Designing a nanobody against Cas2

Target, the CRISPR-associated endoribonuclease Cas2 from Actinomycetota: MARRRYLLAYDIRDERRLRAVANCVEGYGHRMQYSVFICDLSPAELVFLRTDIDQLICHSEDSIMLIDLGSSDNPSGIVFLGRHQRLPDRGATII

Starting nanobody: QVQLVESGGGLAKPGGSLRLSCVATGTIYNVILMGWYRQAPGKDRELVAEIGQSGDIYYADSVKGRFTISRDDAKNAVYLQMSDLKSEDTAVYYCNIFGAGRGRSSSGTLDYWGQGTRVTVSS

Modelled complex:
């Protein structure tokens, strides 16, 4: 069960839904910007994340973009300018 | 059938304290946000404090430094410690629990509200 790295970005038009989506996505990944996350997900976790988001958003107003960044151990395609969060390690996270 | 049971409201003098409690009866899967709203007579309902599953906490500017929210996920409970009460805190306080389900449940059935508990602050 290989994990893949995703960039998740959202534009939520309602303040409560925005907080709900943010709190939900924080359980799956790491915040990089106000509405942008990096999520390292198995196929099952991706299904759970998409299901949770589908239940939280207003489909006519809100927008979610999920970009598959691949299974690469090398994040060399990502460039940061200005203040930024560090990319999470792709290995196991000890919590 | 989920019901929210609120307690802890009542009369207080300015500068006094009250502790509001809200406990869900029944099962709520994947609770995302828990919080307290209030509605004073003739005004719209406003968010007072909210705590998310990630631990993020929000307070309205009017209550910052005076109110403290906490949650107990094992009990599906949320608490509001109210200190240094002011007359403008007089309102009906409503517990809200917002969750995401899995399976056939839709987002519309995941927004639960209590019946409200009255807080009156008067000299």
């Amino acid at each position: 069960m290989a994990r893949r790295r995703y960039l998740l970005a959202y534009d939520i038009r309602d303040e409560r839904r925005l907080r709900a989506v943010a709190n939900c996505v924080e359980g799956y990944g790491h915040r990089m910007q106000y509405s942008v996350f990096i999520c390292d997900l198995s196929p099952a976790e991706l299904v759970f994340l998409r299901t949770d988001i589908d239940q939280l958003i207003c489909h006519s107003e809100d927008s979610i973009m999920l970009i598959d960044l691949g299974s690469s151990d090398n994040p060399s395609g990502i460039v940061f300018l200005g203040r930024h969060q560090r990319l999470p390690d792709r290995g196991a996270t000890i919590i | 059938q989920v019901q929210l049971v609120e307690s802890g409201g009542g009369l207080a003098k300015p500068g006094g304290s009250l502790r509001l409690s809200c406990v869900a009866t029944g099962t709520i899967y994947n609770v995302i946000l828990m919080g307290w709203y209030r509605q004073a007579p003739g005004k719209d309902r406003e968010l007072v404090a909210e705590i998310g599953q990630s631990g993020d906490i929000y307070y309205a500017d009017s209550v910052k430094g005076r109110f403290t929210i906490s949650r107990d996920d094992a009990k599906n409970a949320v608490y509001l410690q109210m200190s240094d009460l002011k007359s403008e805190d007089t309102a009906v306080y409503y517990c809200n629990i917002f969750g995401a389900g899995r399976g056939r449940s839709s987002s519309g059935t995941l927004d639960y509200w209590g019946q409200g508990t009255r807080v009156t602050v008067s000299s």

The site is mostly helical. It takes in target Arg16, Arg19, Ala20, Asn23, Cys24 and Glu26 along one stretch, Phe48, Asp52, Gln55 and Leu56 along another, and Arg31 on a strand. Residues are numbered sequentially along each chain, not by an antibody scheme. All structures and outcomes here come from computation, and none is measured by experiment. Each variant is built on and compared with the working design, meaning the best so far.

Variant 1. Binder Arg104, in CDR3, has no lasting contact with the target. What does Arg104→Ser do? Result: the calculation sees little difference, and the working design stays. Serine makes no contact either, so the long, charged side chain appears dispensable.

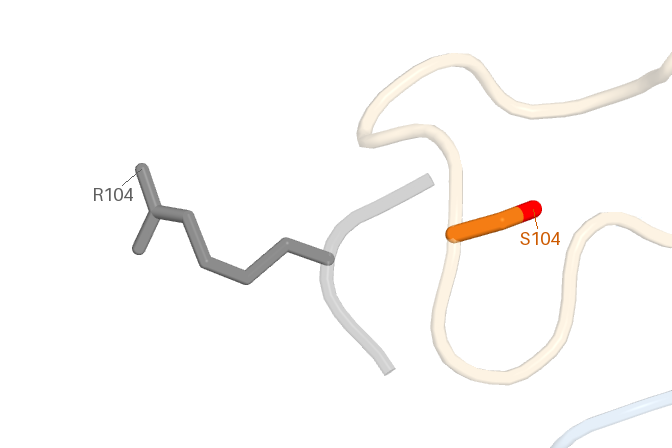
Arg104→Ser, with the old binder overlaid on the new pose, the old side chain gray and the new one orange; target residues, blue in these close-ups, are too distant to be drawn. Throughout, dashed lines are the polar contacts of just the one model drawn; a bond that most other predictions lack is treated as absent in the text.

Variant 2. Binder Asp56, in CDR2, sits near target Glu26, which is also negatively charged. How does Asp56→Pro fare? Result: it is expected to hurt and is dropped. Proline makes no steady contact. Binder Ile32 and Arg104 pick up contacts, but binder Gln53 and Ser54 each lose a hydrogen bond to target Asn23. Proline's rigid backbone may distort the loop enough to outweigh any relief from repulsion.

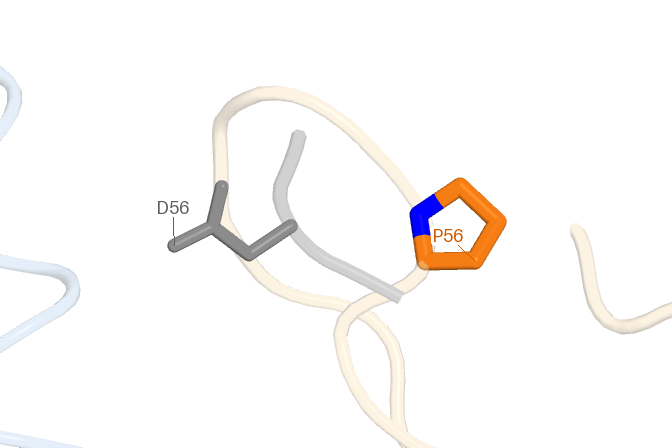
Asp56→Pro, with the old binder overlaid on the new pose and no target residue near enough to draw.

Variant 3. Binder Asp56 still faces the like charge of target Glu26, and binder Arg104 touches nothing consistently. What happens with Asp56→Lys and Arg104→Ser together? Result: this is a better predicted binder, and both edits enter the working design. Lys56 lies against target Glu26 and forms a salt bridge with it, while Ser104 remains out of contact. Since Arg104→Ser alone changes little, the gain probably comes from turning repulsion into attraction at position 56.

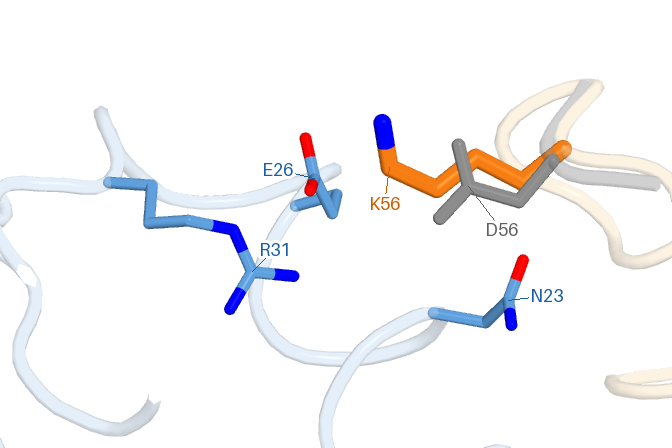
Asp56→Lys, shown with target Asn23, Glu26 and Arg31.

Variant 4. Binder Ser54, in CDR2, hydrogen-bonds to target Asn23 through both backbone and side chain, and rests against Asn23 and Glu26. What comes of Ser54→Asn? Result: the variant is inferior by the score and is set aside. Asparagine keeps the bonds to Asn23 and adds one to Glu26, though it no longer nestles against that glutamate. Next door, binder Gln53 loses its close fit to Asn23 and its bond to that residue's backbone. The larger side chain seems to buy a hydrogen bond by disturbing the loop's fit.

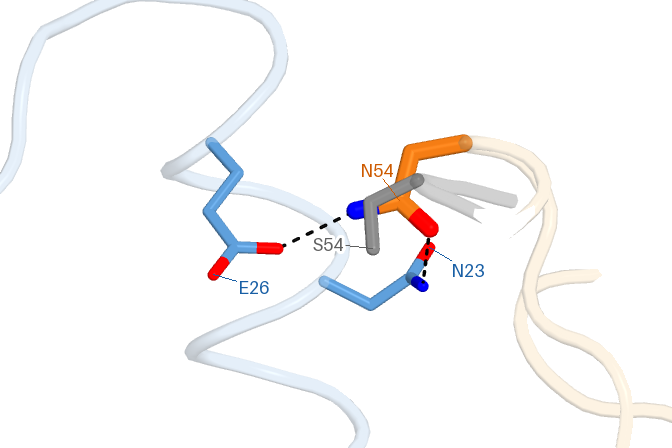
Ser54→Asn, shown with target Asn23 and Glu26.

Variant 5. Binder Gly52, in CDR2, only grazes target Asn23. What is the effect of Gly52→Arg? Result: the calculation strongly disfavors it, so glycine stays. The complex cannot be placed with confidence, which leaves no reliable contacts to read. Arginine may be too bulky here, and it would also bring positive charge near target Arg19.

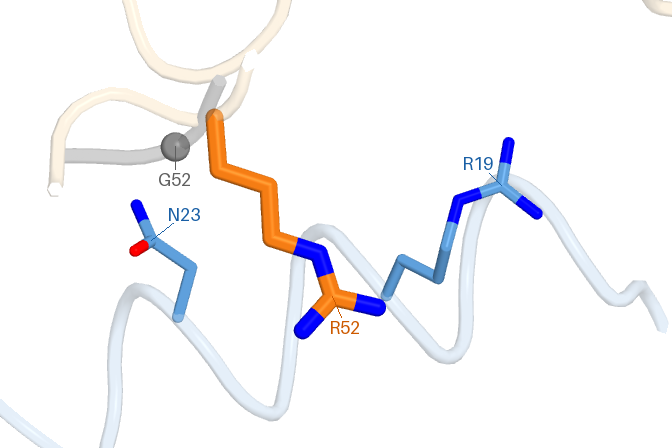
Gly52→Arg, shown with target Arg19 and Asn23.

Variant 6. Binder Asp111, in CDR3, forms a salt bridge with target Arg16. How does Asp111→Ser compare? Result: it is expected to be a weaker binder and is not kept. Serine only brushes Arg16, and binder Glu50 loses its close packing with target Arg19. A short, neutral side chain cannot replace the charge pair, which is the likely cost.

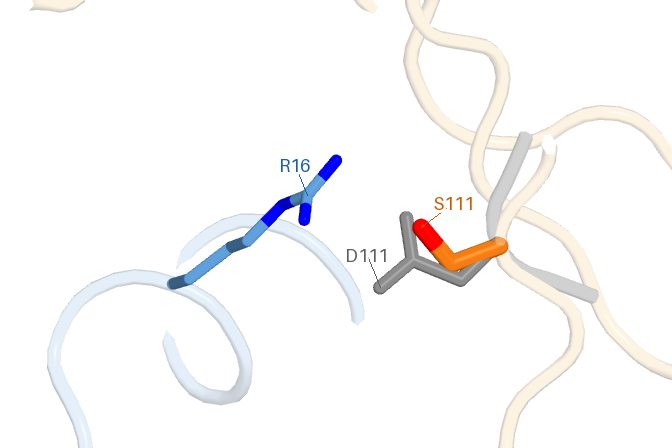
Asp111→Ser, shown with target Arg16.

Variant 7. Binder Gly99, in CDR3, makes glancing contact with target Leu56. What follows from Gly99→Leu? Result: a much poorer predicted binder, leaving the working design unchanged. The new leucine finds no steady partner, and binder Ser54 no longer sits snugly against target Asn23. Those small changes hardly explain so large a drop. The loop may need a backbone shape that glycine adopts more easily.

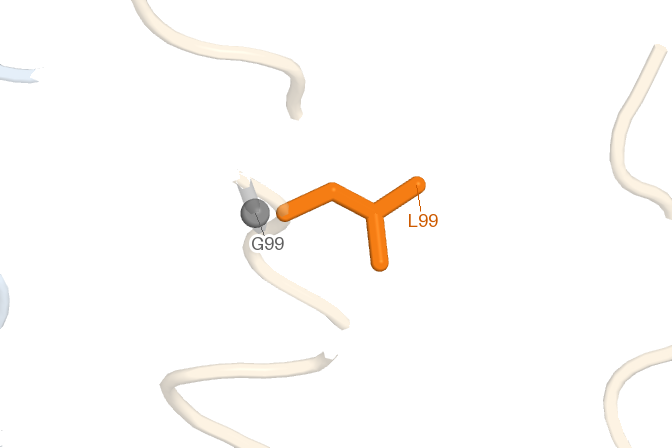
Gly99→Leu, with no target residue near enough to draw.

Variant 8. Binder Gly103, further along CDR3, has no persistent target contact. What does Gly103→Asn bring? Result: the two designs are about level by the score, and glycine is retained. Asparagine also stays clear of the target, so this position appears to contribute little directly.

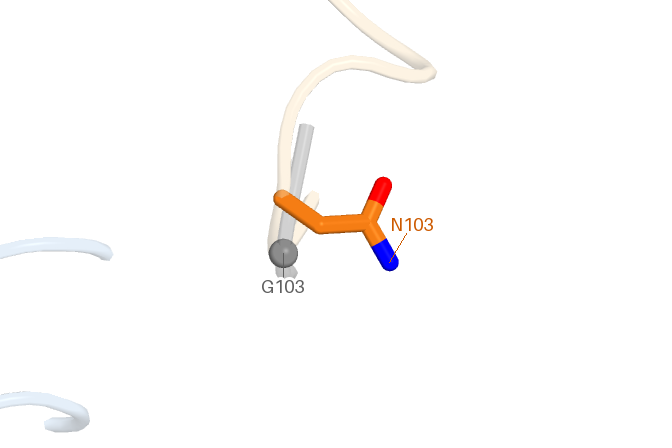
Gly103→Asn, with no target residue close enough to appear.

Variant 9. Binder Gln53, in CDR2, lies against target Asn23, bonding to it through its own backbone and also to the asparagine's backbone. How does Gln53→Ser turn out? Result: the edit is expected to help and joins the working design. Serine preserves both hydrogen bonds while giving up the packing, and binder Ile32 now reaches target Cys24. A shorter polar side chain may let the surfaces settle together, with less flexibility to lose on binding.

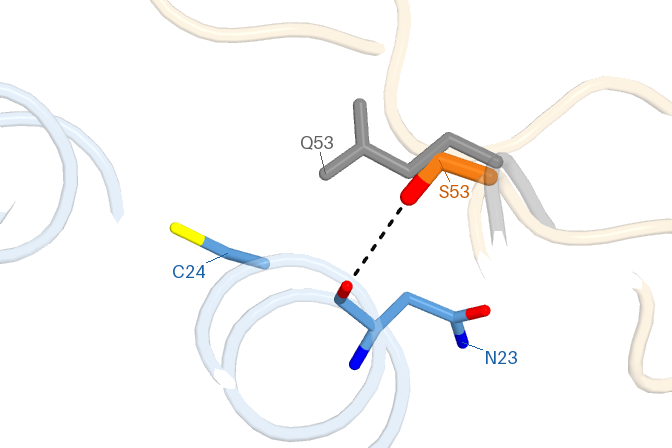
Gln53→Ser, shown with target Asn23 and Cys24.

Variant 10. Binder Arg102, in CDR3, leans on target Asp52 and forms a salt bridge with it. What happens on making Arg102→Gly? Result: predicted binding is essentially unchanged, and arginine stays. Glycine has no steady contact, so the bridge disappears at little apparent cost. Unlike the one made by binder Asp111, this charge pair may be too mobile or exposed to water to matter much.

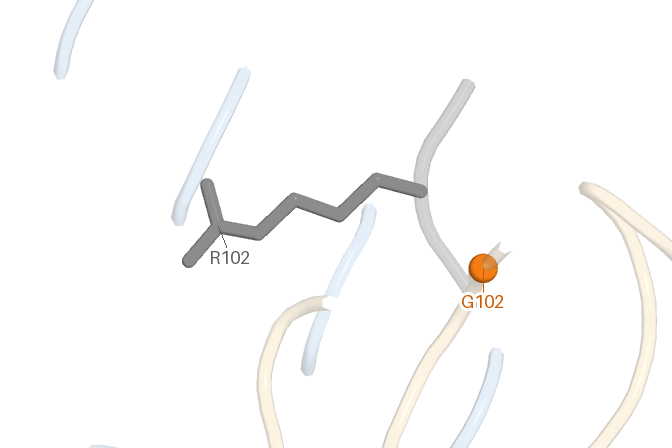
Arg102→Gly, with the old binder overlaid on the new pose and no target residue near enough to draw.

Variant 11. Binder Leu33, in CDR1, fits against target Arg19, Ala20 and Asn23. What is the outcome of Leu33→Thr? Result: the variant is far inferior by the score and is discarded. No dependable arrangement of the complex emerges. Threonine is shorter, more polar and branched next to the backbone, so it plausibly fails to cover this patch of helix.

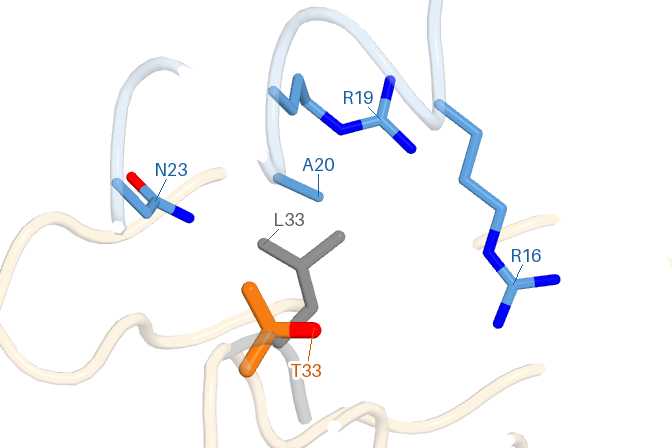
Leu33→Thr, shown with target Arg16, Arg19, Ala20 and Asn23.

Variant 12. With binder Leu33 still against target Arg19, Ala20 and Asn23, what does Leu33→Ile do? Result: it is expected to hurt badly, and leucine remains. Isoleucine keeps contact with Arg19 and Ala20 but misses Asn23, a modest change for such a penalty. It matches leucine in size and hydrophobicity yet branches next to the backbone, as threonine does. Shape therefore seems to be decisive here.

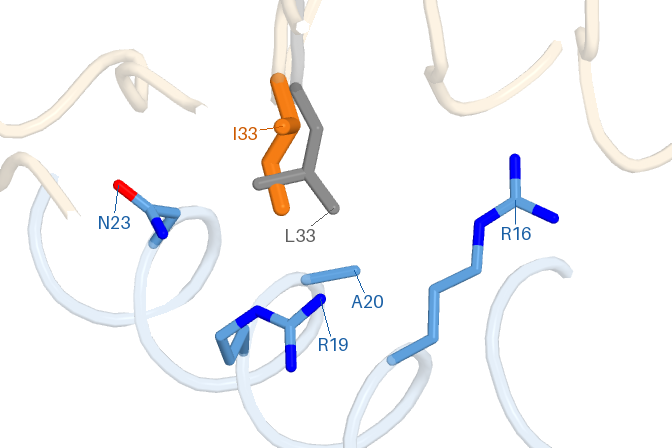
Leu33→Ile, shown with target Arg16, Arg19, Ala20 and Asn23.

Variant 13. Binder Ala100, in CDR3, touches target Asp52 and Leu56. How does Ala100→Leu fare? Result: the calculation favors it, and it is carried into the working design. Leucine keeps both contacts and extends to target Gln55. Elsewhere, binder Asn30 loses a hydrogen bond to target Asp52, binder Ile32 leaves target Cys24, and binder Leu33 leaves target Asn23. Fuller nonpolar coverage of this helix probably outweighs those losses.

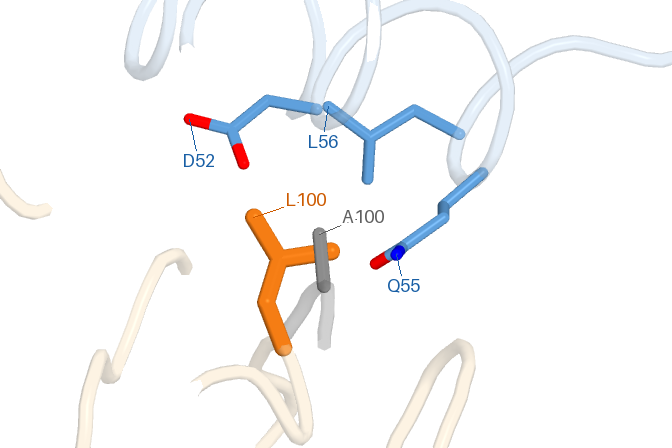
Ala100→Leu, shown with target Asp52, Gln55 and Leu56.

Variant 14. Binder Leu33 now rests on target Arg19 and Ala20, and binder Arg102 pairs with target Asp52. What do Leu33→Thr and Arg102→Leu do together? Result: the variant is expected to be a much weaker binder, and neither edit is kept. Thr33 only skims target Asn23, Leu102 has no steady contact, and binder Phe98 comes away from target Arg16. The threonine is the likelier cause, since it is very costly alone and losing Arg102 to glycine is tolerated. Leu102 is not tested separately.

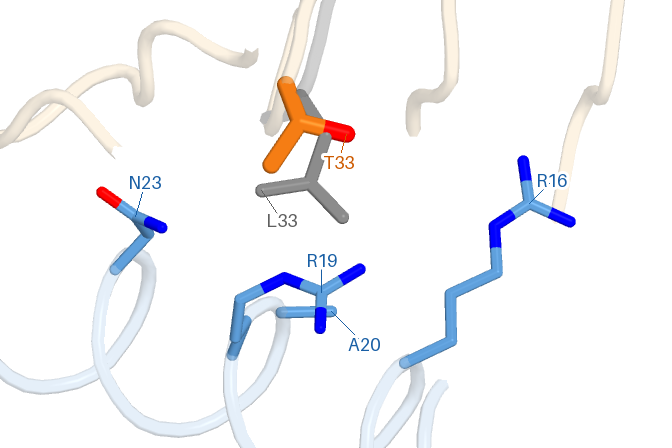
Leu33→Thr in the variant that also carries Arg102→Leu, shown with target Arg16, Arg19, Ala20 and Asn23.

Variant 15. Binder Ser54 bonds to target Asn23 and lies against it and Glu26, while binder Leu100 covers target Asp52, Gln55 and Leu56. What comes of Ser54→Asn with Leu100→Arg? Result: the pair is strongly disfavored by the calculation and is dropped. Asn54 gains a hydrogen bond to Glu26 but loses its packing there and its backbone bond to Asn23. Arg100 keeps leucine's neighbors and adds a salt bridge to Asp52. Binder Ile32 and Ser53 gain contacts, while binder Phe98 loses target Leu56. Ser54→Asn alone costs less, so a charge beside this nonpolar patch may add to the damage, though Arg100 is not isolated.

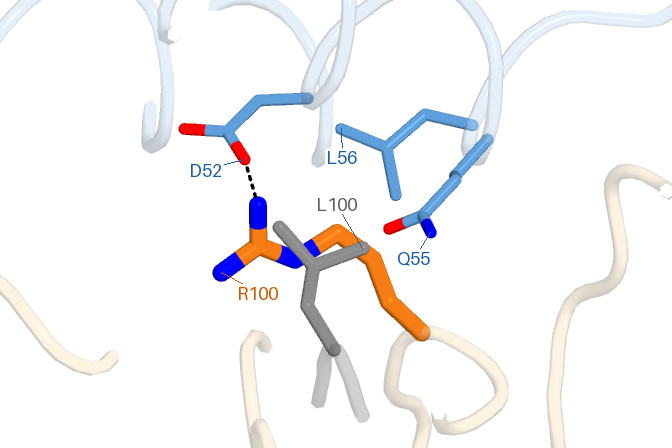
Leu100→Arg in the variant that also carries Ser54→Asn, shown with target Asp52, Gln55 and Leu56.

Variant 16. Binder Ser54 holds the same contacts with target Asn23 and Glu26, and binder Arg102 its salt bridge with target Asp52. How do Ser54→Asn and Arg102→Gly combine? Result: they make a poorer predicted binder, so the working design stands. Asn54 again trades its backbone bond to Asn23 and its packing on Glu26 for a hydrogen bond to Glu26, and Gly102 contacts nothing steadily. Binder Ile32 and Ser53 gain contacts with Asn23. The single edits point to the asparagine as the main cost.

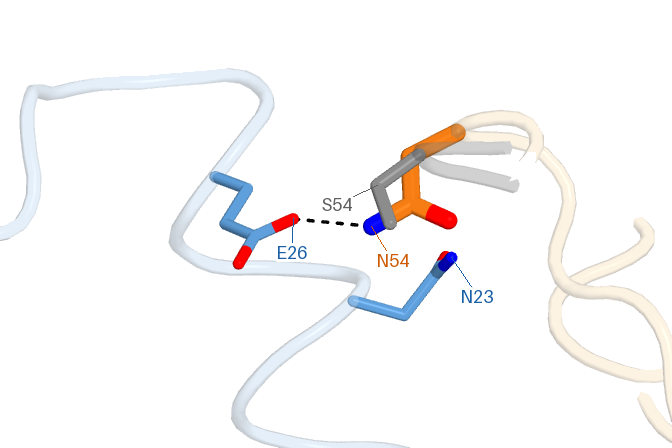
Ser54→Asn in the variant that also carries Arg102→Gly, shown with target Asn23 and Glu26.

The best design overall is variant 13, which carries Gln53→Ser, Asp56→Lys, Ala100→Leu and Arg104→Ser. It is a far better predicted binder than the start, and its interface is modelled with confidence.

Final nanobody: QVQLVESGGGLAKPGGSLRLSCVATGTIYNVILMGWYRQAPGKDRELVAEIGSSGKIYYADSVKGRFTISRDDAKNAVYLQMSDLKSEDTAVYYCNIFGLGRGSSSSGTLDYWGQGTRVTVSS

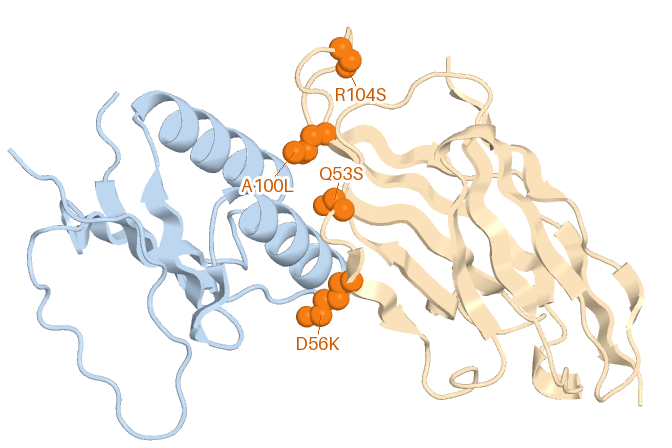
The final complex, with the target pale blue, the binder pale orange and the side chains that differ from the start as orange spheres.

What does this target want from a binder? The predictions favor a nonpolar center: binder Leu33 on target Arg19 and Ala20, and binder Leu100 across target Asp52, Gln55 and Leu56. Binder Ile32, Phe98 and Thr109 add packing, though they are never varied. Target Arg16 is best met by an acid at binder position 111, and the untested binder Glu50 pairs similarly with target Arg19. At target Asn23, small hydrogen-bonding serines are favored at binder positions 53 and 54.

Lysine is favored over aspartate or proline at binder position 56, with a caveat: in the final model it no longer bridges to target Glu26 and lies near the like-charged target Arg31. Binder positions 102 to 104 appear comparatively forgiving.

The predictions argue against threonine or isoleucine at binder position 33, bulky replacements for binder Gly52 and Gly99, asparagine at 54 and, less certainly, arginine at 100. On this surface, an extra hydrogen bond or salt bridge seems to count for less than a side chain that fits.